# A minibinder for a sigma-70 region 4 protein

The target was an RNA polymerase sigma-70 region 4 domain-containing protein from Robinsoniella.

Target sequence: MPKGGNRYVCIYKTEIWEEYEMLDKKMLEEYKVLGKEIASLKMQLADKKNQAMGCSKDKRRRVLELEKKLKHQMEECEVQKLEVEEFITDIEDVTTRMIFRYLYLENLTQKEVERKIHLDQSVISKRVTRYLKLHSMHKNT

Starting binder: SERELAQRVRGLRYILEARGLGRRLMAAADDPEAAGTPRFERAVETYKELVANIFRYSRDVERGRDVRADARRVERLLARLERLL

This is the structural model for those sequences.
């Protein structure tokens, strides 16, 4: 067996890729949290804009700084939300794309997806797993 | 609940940070001078531990458990990996 060469580099890249796959799946599962957080931040932003209009000069400065932080947080969530949506939209196979949309964008239960797609849970799970093994949101590193 | 949302948002931030560090780790794997060093090997081990602990945090949130210890471990691993890269 070769040592100090390409063998151990290939092993480590495989291990890193496996972690990528797990994180990508988790990000897909947390998509709804992104939407909820964006909605919450929009409400907080509106509140801070109103608060700034009624404040003293010193308090207003502090409120505007909080507004900037909230805006930044919202923009980060929006970018990630879009990344997930683009990843799913780019799925070429119609059946696989609809599985991902139902599971992750619409948050349907497994039973609801089975009824809509007319495939059982094992087939749905295999399609998701196979796709994620071959494709990653971590492109162009 | 509002507490659960806050905990899930924190988990999301952990995932985002881990994805960024994973990209940097993969780039280091392609650099012949970095790859195969003890530092790089520690970075890979730390990354695997980080991901495992992010998932432990997430499971504990889902089960309504106290996640303070989980959060501290994830944050220490994030900082450690950042220093190694």
């Amino acid at each position: 067996m070769p040592k100090g060469g390409n063998r151990y580099v290939c092993i480590y890249k495989t291990e890193i890729w496996e972690e990528y796959e797990m994180l990508d799946k988790k990000m897909l599962e947390e998509y709804k949290v992104l939407g909820k957080e964006i909605a919450s931040l929009k409400m907080q932003l509106a509140d801070k804009k109103n608060q700034a209009m009624g404040c003293s000069k010193d308090k207003r400065r502090r409120v505007l700084e909080l507004e900037k932080k909230l805006k930044h947080q919202m923009e980060e969530c929006e970018v990630q939300k879009l990344e997930v949506e683009e990843f799913i939209t780019d799925i070429e196979d119609v059946t696989t794309r609809m599985i991902f949309r139902y599971l992750y964008l619409e948050n349907l239960t497994q039973k609801e997806v089975e009824r809509k797609i007319h495939l059982d849970q094992s087939v749905i799970s295999k399609r998701v797993t196979r796709y994620l093994k071959l494709h990653s949101m971590h492109k162009n590193t | 609940s509002e507490r659960e949302l806050a905990q899930r948002v924190r988990g999301l931030r952990y995932i985002l940070e881990a994805r960024g560090l994973g990209r940097r780790l993969m780039a280091a794997a392609d650099d012949p001078e970095a790859a195969g060093t003890p530092r790089f090997e520690r970075a890979v081990e730390t990354y695997k531990e980080l991901v495992a602990n992010i998932f432990r945090y997430s499971r504990d949130v889902e089960r309504g458990r106290d996640v303070r210890a989980d959060a501290r471990r994830v944050e220490r691993l994030l900082a450690r990996l950042e220093r190694l890269l």

All structures and outcomes here are computed predictions, plausible but untested by experiment.

## The middle of the first helix

The first candidate, I15W/R23Y, ranked far worse than the starting binder, which remained the template. Binder W15 lay against target L23 and K26 but gave up isoleucine's contact with M27, as did nearby binder L12. The bulky indole may have disturbed this nonpolar patch. Binder Y23 no longer reached target T141.

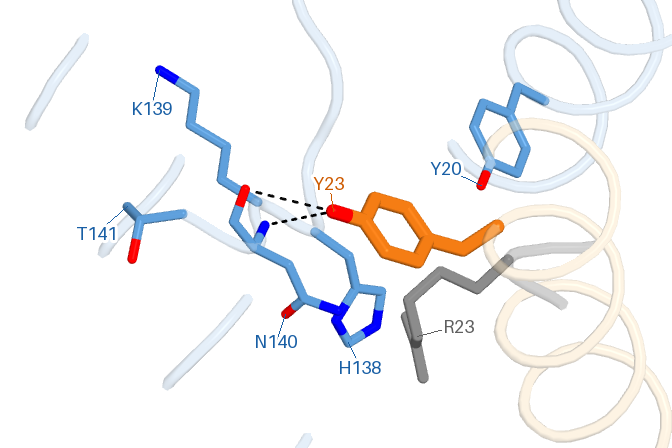
R23Y near target Y20 and T141, with the old side chain gray, the new one orange and target residues blue. Dashes in these pictures mark polar contacts in a single prediction; the text counts only contacts that most of the models share.

R19Y/K48Y was predicted to destabilize the complex greatly. Binder R19 had formed salt bridges with target D24 and E83, and binder K48 with target E15. The tyrosines hydrogen-bonded to D24 and E15, but offered this acidic surface bulk without complementary charge, a possible cause of the loss.

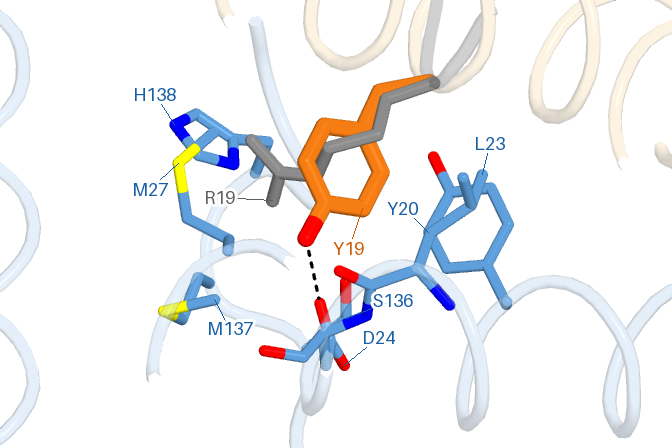
R19Y near target Y20, L23 and D24, with the old binder laid onto the new pose.

R19H/V51A left the ranking about level and was not adopted. Binder H19 replaced the salt bridges with a hydrogen bond to target D24. Binder A51 fell short of target L23, which binder I54 now touched. The arginine's charge thus appeared dispensable.

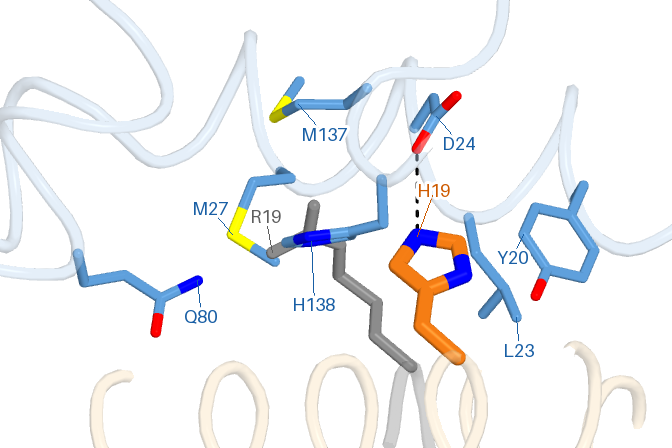
R19H beside target Y20, D24 and H138.

R8G/G22Q was expected to hurt badly. Glycine, which also favors helices poorly, removed the salt bridge between binder position 8 and target E30. Binder Q22 reached target I16 and Y20, but the backbone hydrogen bonds from binder positions 22 and 23 to Y20 disappeared. Either substitution could have been responsible.

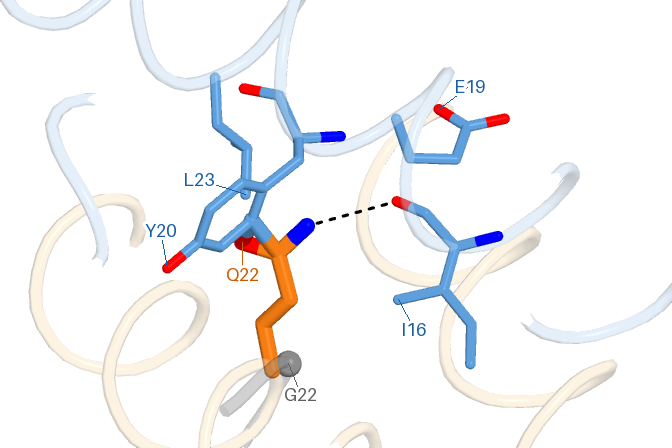
G22Q beside target I16 and Y20.

A18R/R23Y made little predicted difference and was set aside. The pose shifted: binder R18 paired with target D24, binder R19 lost target E83, and binder Y23 settled against target W17, Y20 and K139. Since R23Y was tolerated here, I15W became the likelier culprit in the first candidate.

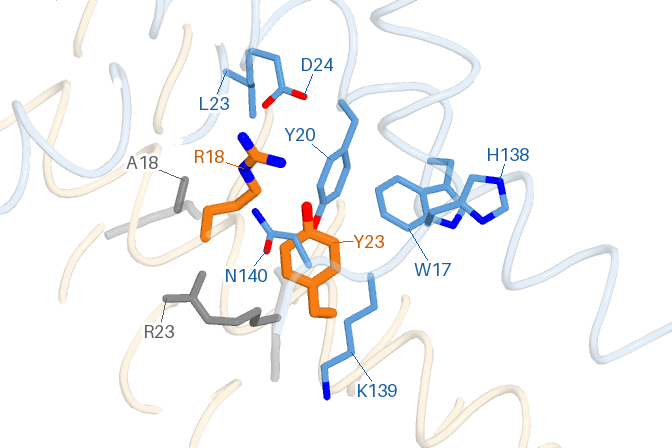
A18R/R23Y among target W17, Y20, D24 and K139.

## Hydrophobic positions and their polar neighbors

Y47W/F55Y ranked about the same as the template, which stayed in place. These third-helix residues added hydrogen bonds to the target backbone, W47 at I16 and Y55 at M22, and the tryptophan spread onto target Y20 and L23. Extra contacts did not translate into a predicted benefit.

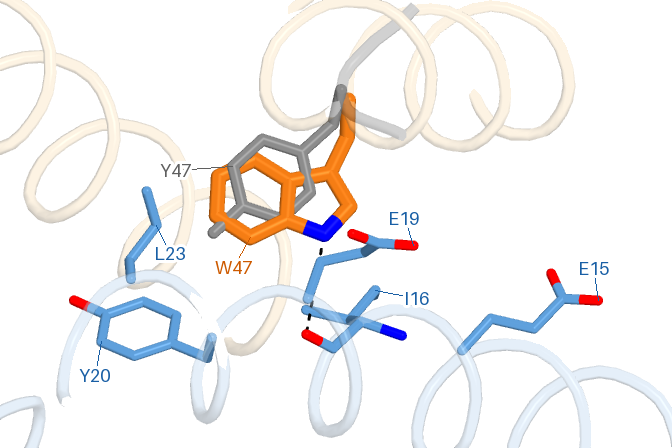
Y47W near target I16, E19, Y20 and L23.

L16F/E41R was predicted to stabilize the complex and became the template. Binder F16 kept leucine's contacts with target M27 and Q80 and extended to E83, plausibly filling the space between the target's helices better. Binder R41 still rested on target Y12, though without glutamate's hydrogen bond in this model. Their separate contributions were unresolved.

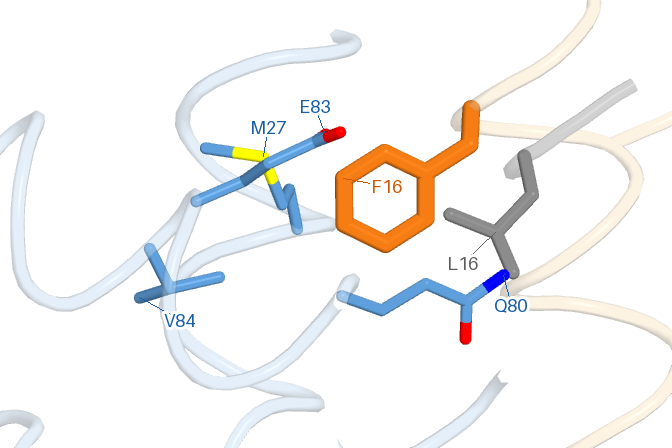
L16F against target M27, Q80 and E83.

R8N/A18F brought a large predicted loss. Binder N8 touched target V33 but lost the salt bridge to E30, as glycine had. Binder F18 lay across target E19, Y20 and L23, while binder R19 lost touch with L23. Missing charge, crowding or both may have mattered.

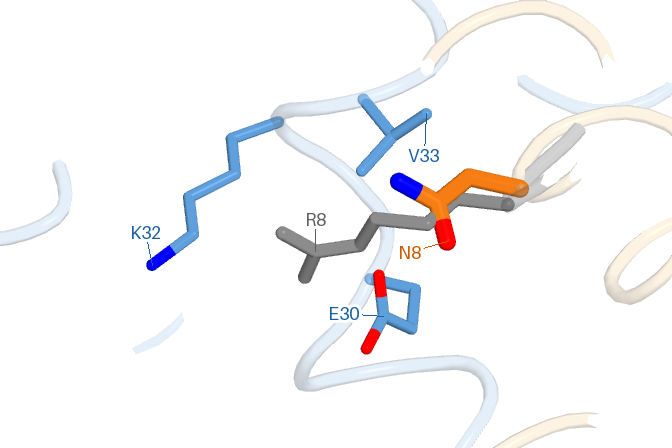
R8N near target E30, K32 and V33.

R13N/R19G was predicted to be roughly neutral and was not kept. Binder N13 hydrogen-bonded to target Q80, which the arginine had only grazed. Binder G19 surrendered the salt bridge to target D24 and the packing against L23 and M27. This again suggested that R19 was optional, so its lost charge alone could hardly explain R19Y/K48Y.

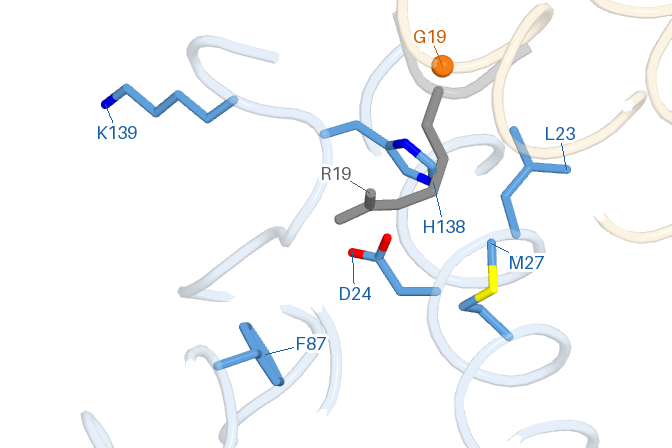
R19G near target L23, D24 and M27.

L12M/Y47F ranked better and was carried forward. Binder M12 met the same target residues as leucine: M27, E30 and L34. Binder F47, lacking the hydroxyl, added target L23 to its contacts with I16 and E19. A subtly better nonpolar fit was possible, but the contacts offered no clear explanation.

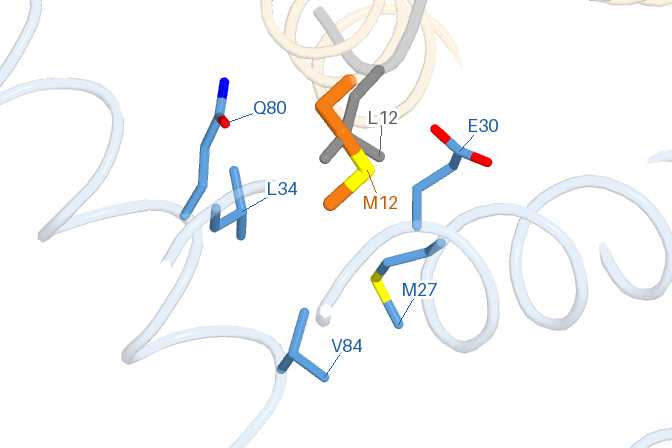
L12M among target M27, E30 and L34.

R8N/M12Y was expected to reduce affinity. Binder N8 exchanged the salt bridge to target E30 for a hydrogen bond to E37. The tyrosine at binder position 12 left target M27 and spread toward V33, E37 and Q80, perhaps too large for methionine's niche. Once more, removing binder R8 accompanied a predicted loss.

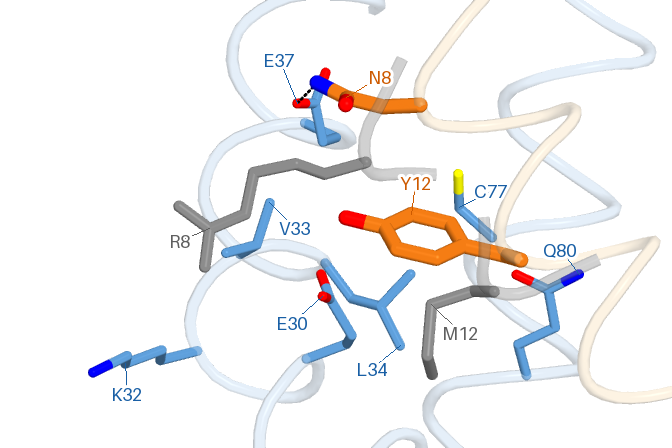
R8N/M12Y near target E30, V33, L34 and E37.

## The target's tail and the ends of the first helix

M12Q/M26K gave a predicted gain and became the template. Binder Q12 retained contact with target E30 and L34 while hydrogen-bonding to the backbone of M27. Binder K26 still lay along target I16 and Y20, and now hydrogen-bonded to T141 and the backbone of S136 and H138. Both side chains seemed to suit their sites by combining a nonpolar stem with a polar tip.

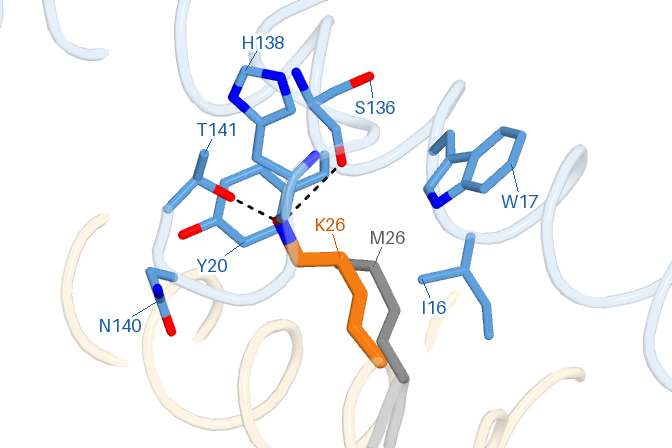
M26K near target I16, Y20, S136, H138 and T141.

L5F/D30S ranked worse. Binder F5 found no partner beyond target K36, which leucine already touched. Binder S30 scarcely reached target K13, whereas aspartate had formed salt bridges with K13 and K139. Losing that charge pairing was the more evident explanation, though it was not tested alone.

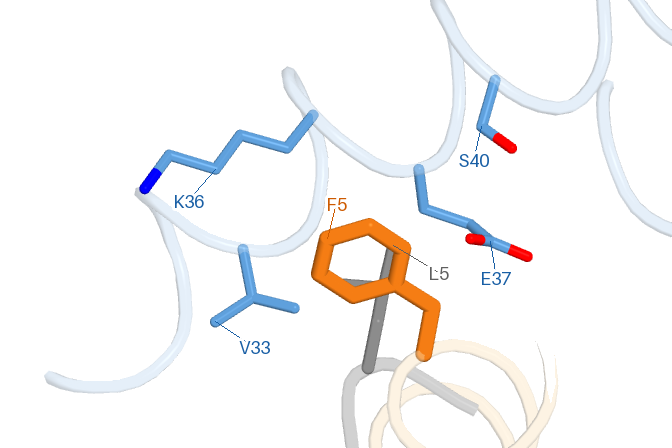
L5F near target V33, K36 and E37.

## The surface around target M27

Q12L/R41Q was predicted to destabilize the complex. Binder L12 touched target M27, E30 and L34 but could not replace glutamine's hydrogen bond to the M27 backbone. Binder Q41 lacked the hydrogen bond to target Y12 that R41 made in this template, and binder K26 lost its bonds to target H138 and T141. The thinner polar network probably contributed.

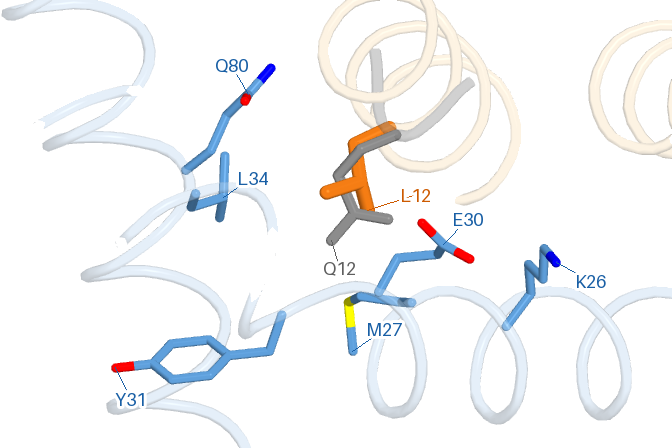
Q12L beside target M27, E30 and L34.

F16I/F55Y was expected to reduce affinity sharply. The isoleucine at binder position 16 kept target M27 and Q80 but lost E83, and binder Q12 lost its bond to the M27 backbone. Binder Y55 again hydrogen-bonded to the backbone of target M22. Because F55Y had been tolerated alongside Y47W, suspicion fell mainly on removing the ring at position 16.

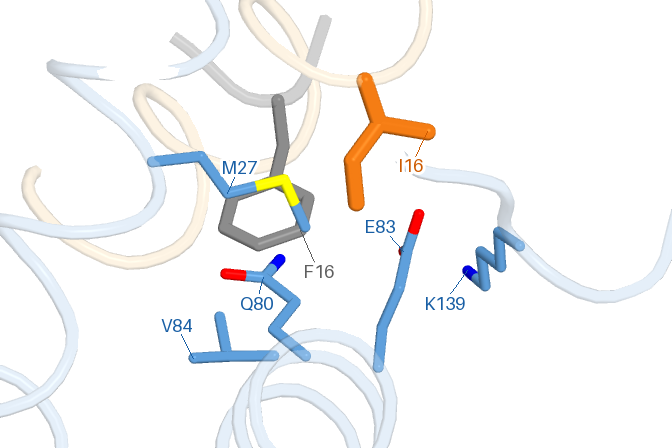
F16I near target M27, Q80 and E83.

Q12L/F16L ranked far worse. Restoring the binder's original leucines removed both the hydrogen bond to the target M27 backbone and the contact with target E83. The predicted loss exceeded that for Q12L/R41Q, again suggesting that a smaller aliphatic side chain served poorly at binder position 16.

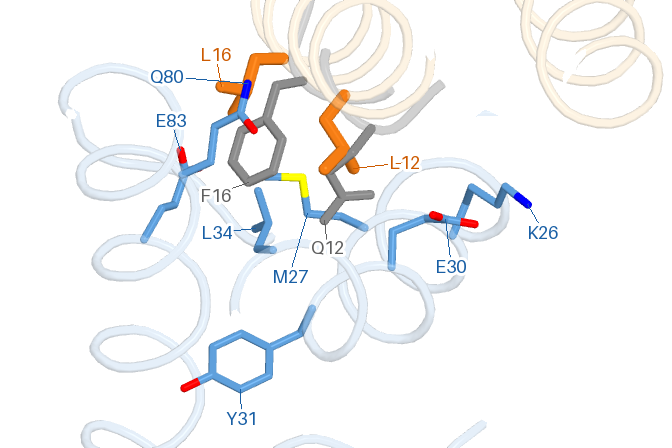
Q12L/F16L among target M27, E30, L34, Q80 and E83.

## What the target favors

The best design was the template established by M12Q/M26K. It carried L12Q/L16F/M26K/E41R/Y47F, ranked far better than the starting binder and had a confidently predicted interface.

Final binder: SERELAQRVRGQRYIFEARGLGRRLKAAADDPEAAGTPRFRRAVETFKELVANIFRYSRDVERGRDVRADARRVERLLARLERLL

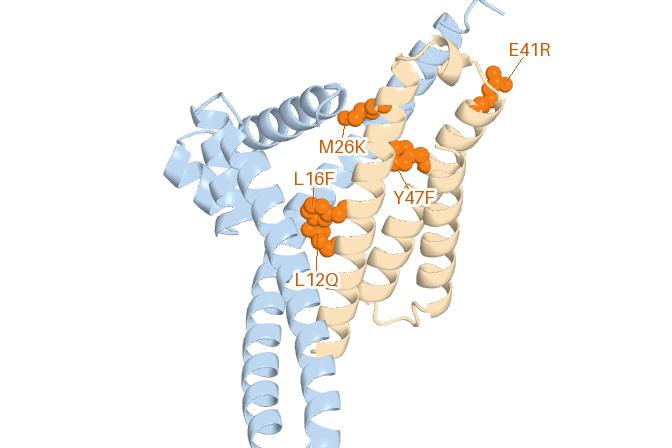
The whole final complex, with the target pale blue, the binder pale orange and side chains differing from the start as orange spheres.

Because substitutions came in pairs, individual preferences remained inferences. On the binder's first helix, the predictions favored phenylalanine at 16 against target M27, Q80 and E83, glutamine at 12 reaching the M27 backbone, and a compact isoleucine at 15. Around these, they favored binder R8 paired with target E30, binder K26 hydrogen-bonded to the target's tail, and binder D30 between target K13 and K139.

On the third helix, the preferred design placed F47 against target I16, E19 and L23, R41 against target Y12, and K48 beside target E15. Binder position 19 tolerated histidine or glycine despite arginine's extensive contacts.

The predictions argued against removing the charge at binder positions 8 or 30, shrinking position 16, or returning position 12 to leucine. Large rings at binder positions 12, 15 and 18, and tyrosines at 19 and 48 together, also appeared only in candidates that ranked worse.